Client: What surface of the target does this minibinder cover?

Consultant: It lies along an exposed strand edge of a DUF3859 domain-containing protein from Cypionkella sp. and spreads onto nearby loops. All structures and binding changes here are computed, not measured.

Client: The target sequence is: MRKILIIALTVCSSLAAAGTTPAPQHSAQIAQLAAQVMCSPRITDRTTAAQISDGFINQAKALPKLRFDQQAVPAAIGVSFGVVFQPEHALAGVRNLTYRPNQAKPDVYYADIPAKPDRFNGFSFELPEELQIGLWRFESWQGDSLLYRAEFQVVPADSLPQLVAQCQGMS

The starting binder is: MTIEELKKYKGYAFRIPPSDKIIEIDGRYYLEVEGKLFRLKFKSFDIDDDDNYIPYYYVEEVI

Folding the sequences together gives this model.
């Protein structure tokens, strides 16, 4: 009885890993989700008003609506990145993780997420030590259930100079 | 707010009450509570129907 061993095929290529960041994943508990890069909101436009007790709230006015549907992020102060999403219903006690390059443990925080307004969850570059080049990953969990996972490539600021100029001219 | 009230937000992102004092030093934001400074780290915002951003902060412990 003769056995034919077919040693086929070298590894097909890893096209999914070559030069593109995978699209974000989300569970059915998230209706819509987009990965975005944007100019950071400035708290200083509201600091004096927020310190006044006559009814102004601690709100940042949006800079001109400079949001970019992309997962490449320039490592520059005044840039923010993360996900804008709508939950299907209100979510309580959501655990949010940020995996930074060169950091063994993720940042962790909890939040309650209302059902109605769109929400941004992400990271704002505020300090020079935060400008870490490499893969950043955001995950959000309710108990043991993943709500979403989104990856971003933080690149040198001079790779995206027009985005940086727009966000830093507004700070 | 009091330090005891602030401790109830430990580990949570929350909205700073409008009456509270926020201080900026060298690009870092702090909440002053009972004469102590607590570093604020921006985490998220809601986007209302008028495109206003309603920010939420995580409070790091005083260094």

How do they meet?

Consultant: Binder strand 3 pairs with the target, K43, F45 and I47 making backbone hydrogen bonds to target G122, F120 and D118. Binder R28, K41 and D46 add salt bridges.

Client: How does the first trial, Y12→R/Y53→H, fare?

Consultant: It scores far below the start, which remains the baseline. Loop residue 12 loses target A111, while H53 on strand 4 gives up packing against target P41 and A62 and a backbone bond to A60. Either loss could matter.

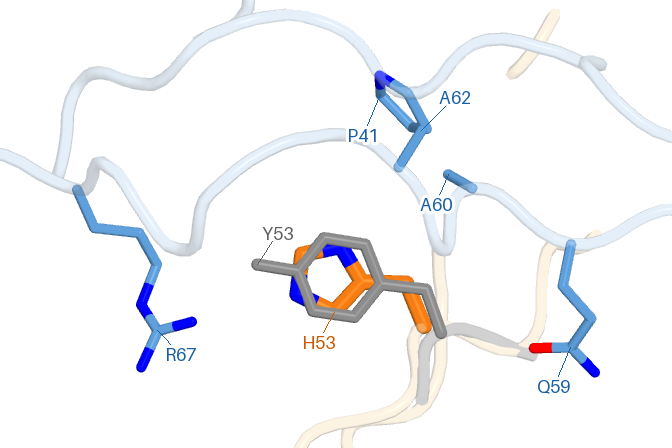
Y53→H near target P41, A60 and A62, with the old side chain gray, the new one orange and target residues blue. Here and below, any dashes link polar atoms that lie close in one sampled model; the discussion ignores those that don't recur across predictions.

Client: What about Y53→F/Y58→K, both on strand 4?

Consultant: This comes out ahead in the prediction and becomes the baseline. F53 keeps target P41, and K58, like the tyrosine, rests against target Y109. Binder I47 gains target L63 and binder D49 pairs with target K116, so the benefit may be indirect.

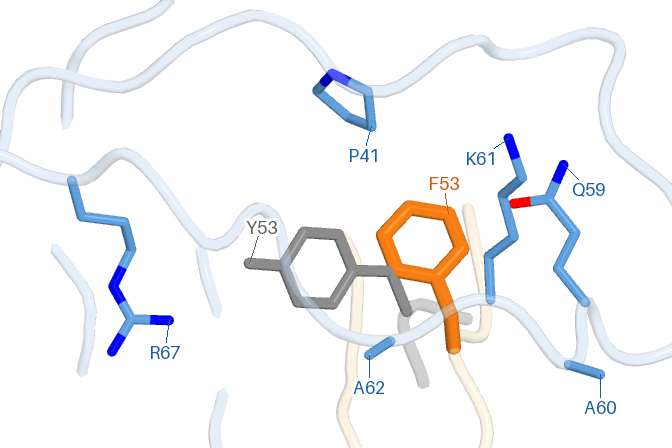
Y53→F near target P41, A60 and A62.

Client: And P18→M/R39→Y?

Consultant: Predicted binding is about unchanged, so the baseline stays. Loop residue M18 adds a backbone bond to target G55, while position 39 on strand 3 trades a salt bridge with target E130 for contacts with target E126 and L127. These may offset one another.

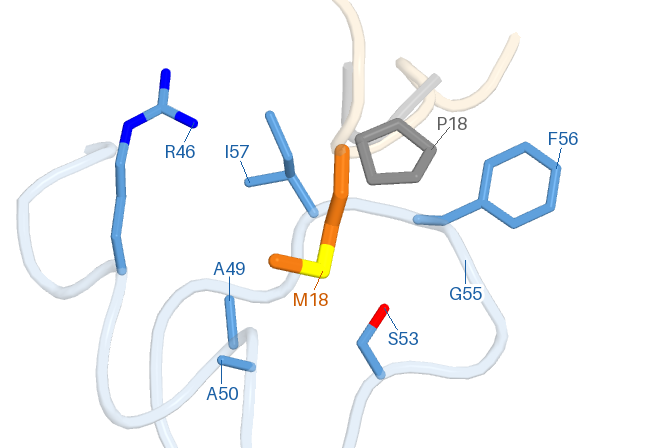
P18→M beside target G55, F56 and I57.

Client: What does I54→G/Y56→N do on strand 4?

Consultant: It is predicted to stabilize the complex, and both replacements carry forward. Local contacts hardly explain why: I54 only grazed target N58, G54 has no lasting contact, and position 56 skims target R119 either way. The binder repositions, bringing P18 against target D54 and I47 against target K116.

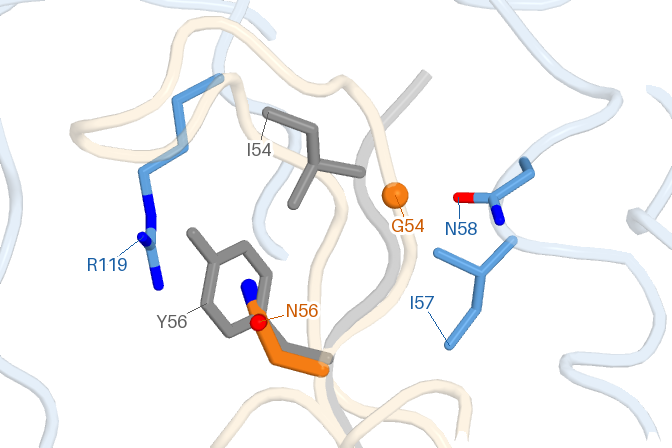
I54→G/Y56→N with target I57, N58 and R119.

Client: How about K43→R/Y57→W?

Consultant: It falls far behind the baseline in the prediction. R43 keeps lysine's contacts with target Y109 and G122, and W57 on strand 4 newly reaches target I43. The binder shifts, F42 also meets target I43, and D51 loses its salt bridge to target K116. The two rings may compete for space.

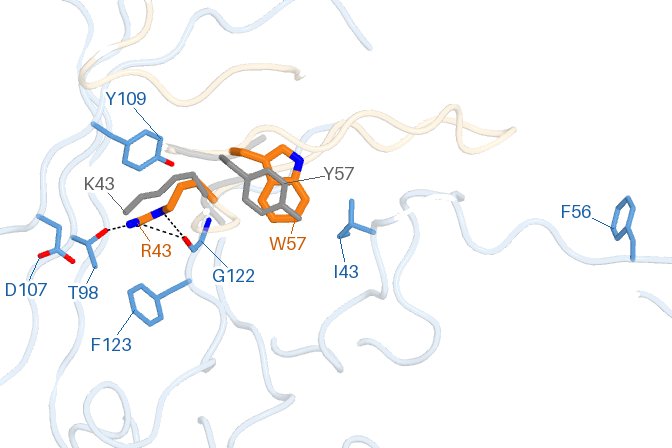
K43→R/Y57→W with target I43, Y109 and G122.

Client: And E24→R/K58→H?

Consultant: This is much less likely to bind, by the model. Position 24 on strand 1 stays off the target, and H58 still lies against target Y109. The binder moves, and I47 and D51 lose target K116, but neither replacement is clearly responsible.

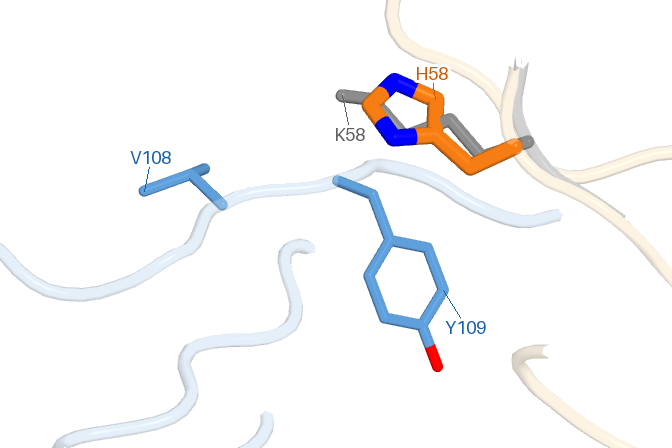
K58→H beside target V108 and Y109.

Client: What comes of K7→E/K43→R?

Consultant: It scores level with the baseline and is not kept. Position 7, in the helix, makes no stable target contact. R43 adds a salt bridge to target D107, a sensible charge match that brings no net gain here.

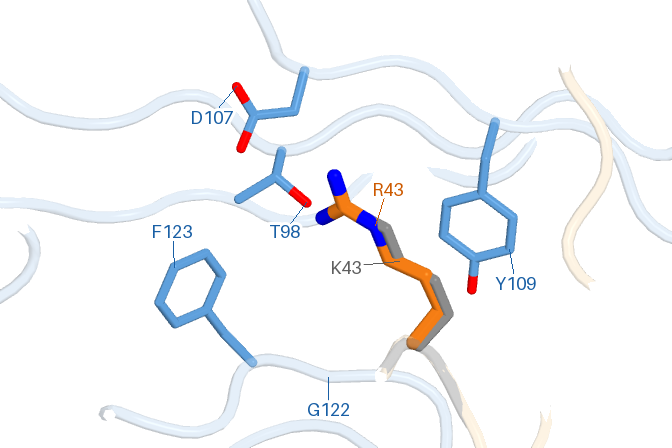
K43→R near target D107, Y109 and G122.

Client: What about K43→L/F45→W, in the pairing strand?

Consultant: The pair is expected to hurt. W45 preserves phenylalanine's contacts with target P41, L63 and F120. L43 still touches target Y109 but loses the backbone bond to target G122 as the binder shifts, suggesting poorer strand pairing.

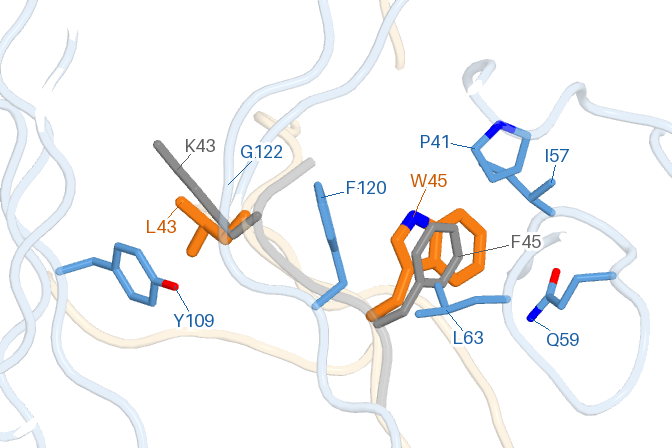
K43→L/F45→W with target P41, Y109, F120 and G122.

Client: And K43→R/V59→I?

Consultant: The prediction hardly moves, and the baseline stands. Arginine again reaches target D107, while position 59 on strand 4 engages the target with neither side chain.

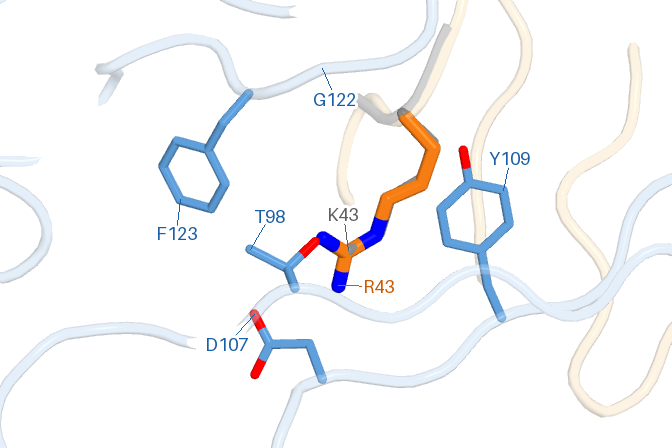
K43→R with target T98, D107 and Y109.

Client: How does F42→A/K43→R do?

Consultant: It comes out about even, so it is not adopted. Alanine gives up packing on target F120 and S124 and just brushes I43, so the ring seems dispensable. R43 pairs with target D107 but also approaches the positive target R100, which may temper that attraction.

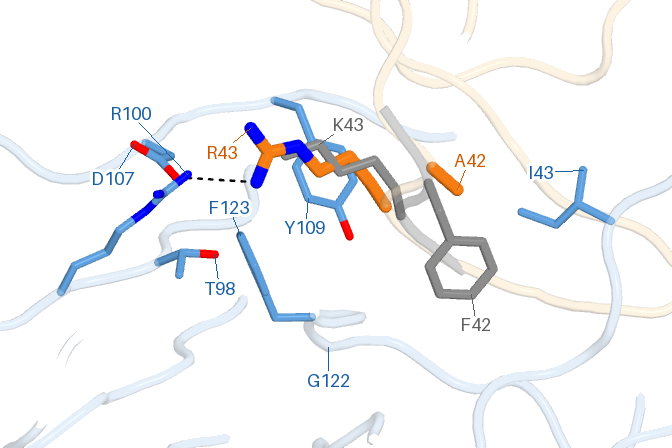
F42→A/K43→R near target I43, R100 and D107.

Client: And K43→V/Y57→W?

Consultant: This is predicted to be neutral, leaving the baseline in place. V43 keeps target Y109 but loses the backbone bond to G122. W57 and P55 settle against target I43, perhaps compensating.

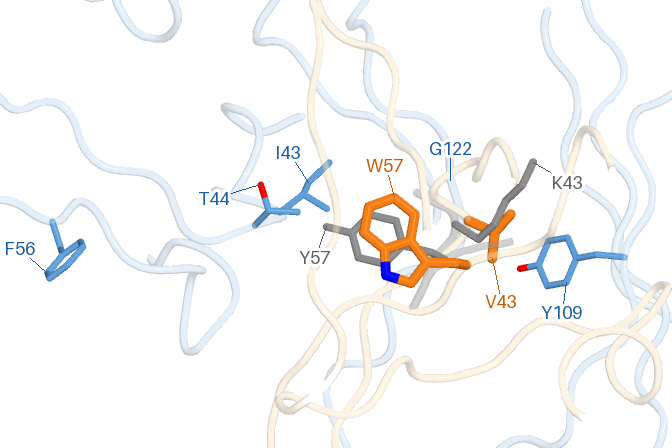
K43→V/Y57→W with target I43, Y109 and G122.

Client: What happens with F53→Y/P55→K?

Consultant: It is predicted to destabilize the complex greatly. Y53 retains the baseline's packing along target A60 to L63 and adds a backbone bond, while position 55 moves from target I57 to N58. Binder K41, however, loses its bonds to target S124 and E126. Removing a rigid proline may alter how the binder sits.

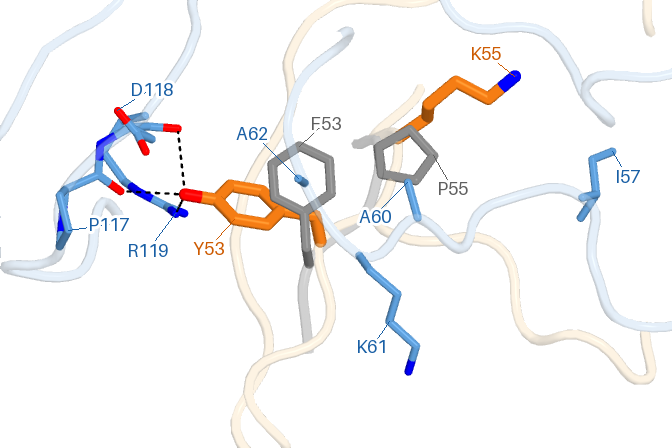
F53→Y/P55→K near target I57, A60 and A62.

Client: What about D20→E/F42→E/D46→L?

Consultant: It scores far below the baseline, and the model cannot place the binder reliably. Loop residue D20 had no regular partner, but F42 lay against target F120 and D46 paired with target R119. Putting charge at a hydrophobic site and removing a salt bridge are both plausible costs.

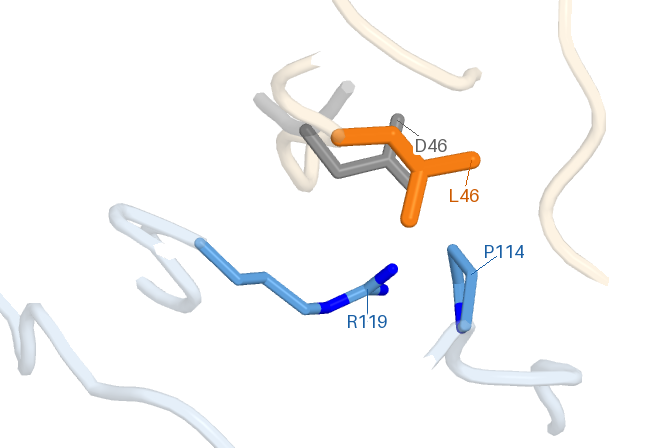
D46→L near target P114 and R119, with the variant overlaid on the baseline pose.

Client: And I23→L/G54→I?

Consultant: It comes out behind in the prediction. L23 on strand 1 gains target D54, while the restored I54 finds no partner. The binder shifts, with F45 losing target L63 and D46 its packing on target R119. Glycine may suit the backbone at 54, though this trial cannot isolate that.

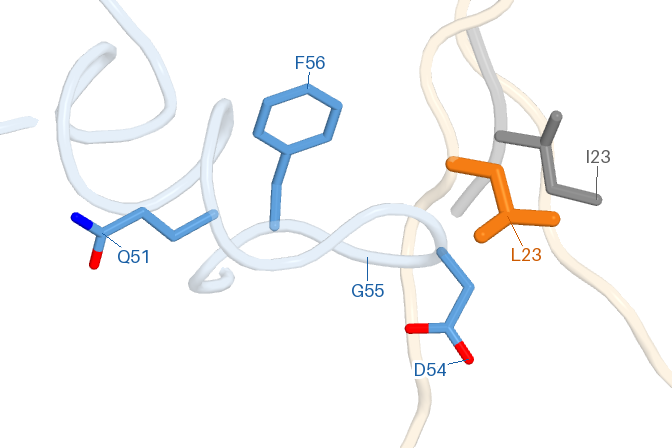
I23→L near target D54, G55 and F56.

Client: How does F42→A/K43→R/Y57→W fare?

Consultant: It is more likely to bind, by the model, and becomes the baseline. A42 releases target F120 and S124, R43 pairs with target D107, and W57 covers target I43. Without W57 this combination was neutral, and without A42 it scored far lower. I infer that, alongside R43, alanine makes room for tryptophan.

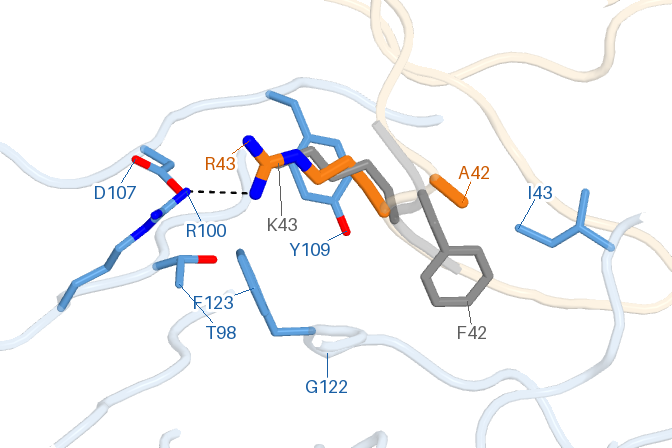
F42→A/K43→R with target I43, D107 and Y109.

Client: What about R28→L/A42→P/D46→R?

Consultant: It is expected to hurt badly, and no dependable bound arrangement emerges. R28 on strand 2 had paired with target E129, and D46 with target R119, which an arginine would likely repel. Proline may also distort strand 3. These effects cannot be separated.

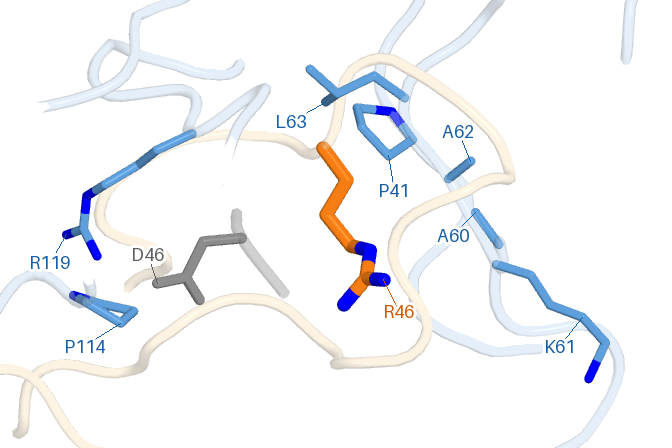
D46→R near target P114 and R119, with the variant superimposed on the baseline pose.

Client: And K21→I/F53→Y?

Consultant: This scores below the baseline. Loop position 21 loses faint contacts with target I52 and S53. Y53 leaves target A60 to L63 for target M38 and P41 and hydrogen bonds to R67, while binder D48 and D51 lose target K116. The hydroxyl may encourage a different seating.

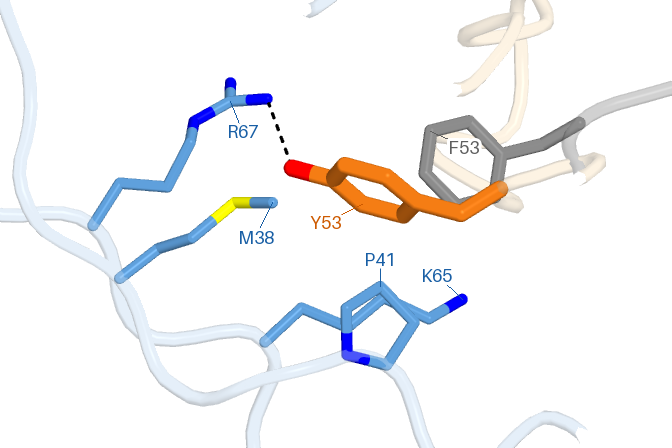
F53→Y near target M38, P41 and R67, with the old binder overlaid on the new pose.

Client: What does I22→Q/F45→Y give?

Consultant: It is less likely to bind, by the model. Loop residue Q22 gains only glancing contacts with target I57 and N58. Y45 keeps target P41 and F120 but loses I43, and binder R28 parts from target E129, although R39 gains salt bridges. A hydroxyl may fit this hydrophobic patch poorly.

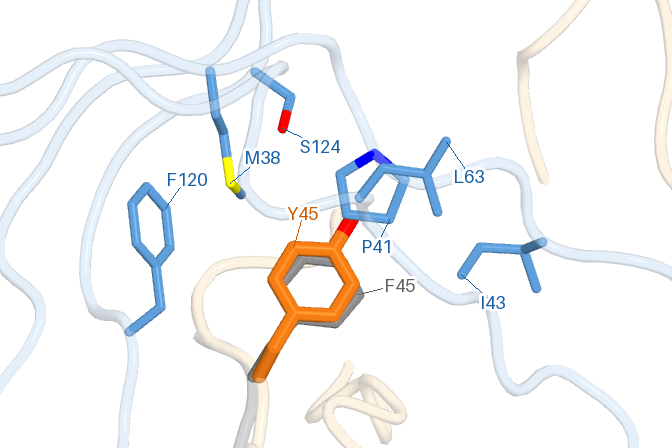
F45→Y among target P41, I43 and F120.

Client: Which design is best overall?

Consultant: The one carrying F42→A/K43→R/Y53→F/I54→G/Y56→N/Y57→W/Y58→K, which comes out far ahead of the start, with a confidently predicted interface. Its sequence is: MTIEELKKYKGYAFRIPPSDKIIEIDGRYYLEVEGKLFRLKARSFDIDDDDNFGPNWKVEEVI

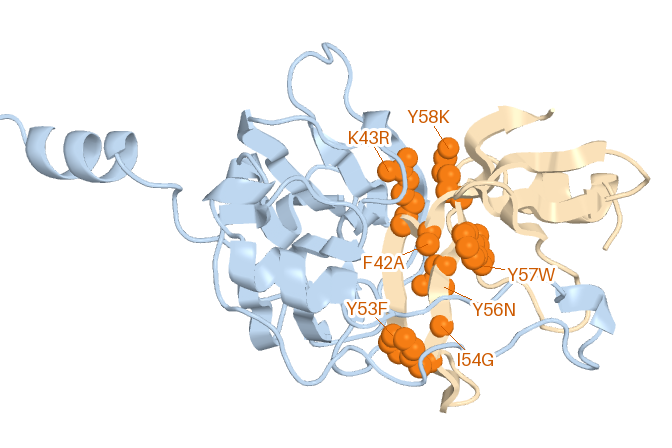
The final complex, with the target pale blue, the binder pale orange and side chains differing from the start as orange spheres.

Client: So what does this target want from a binder?

Consultant: The predictions favor backbone pairing, from binder 43 and 45 to target G122 and F120, and from binder 11 and 13 to target Y110. Around it they favor aromatic packing: phenylalanine at 45 against target P41 and F120, phenylalanine at 53 along target A60 to L63, and tryptophan at 57 on target I43, accompanied by a small residue at 42.

Complementary charges complete the modelled interface: binder R28, K41 and R43 meet target E129, E126/E130 and D107, while binder D46 and D51 meet target R119 and K116.

Replacements came in groups, so the cautions are tentative. The predictions favor keeping the acid at 46 and the glycine and proline at 54 and 55, and avoiding tyrosine or histidine at 53, larger rings at 45, and F42 together with R43 and W57.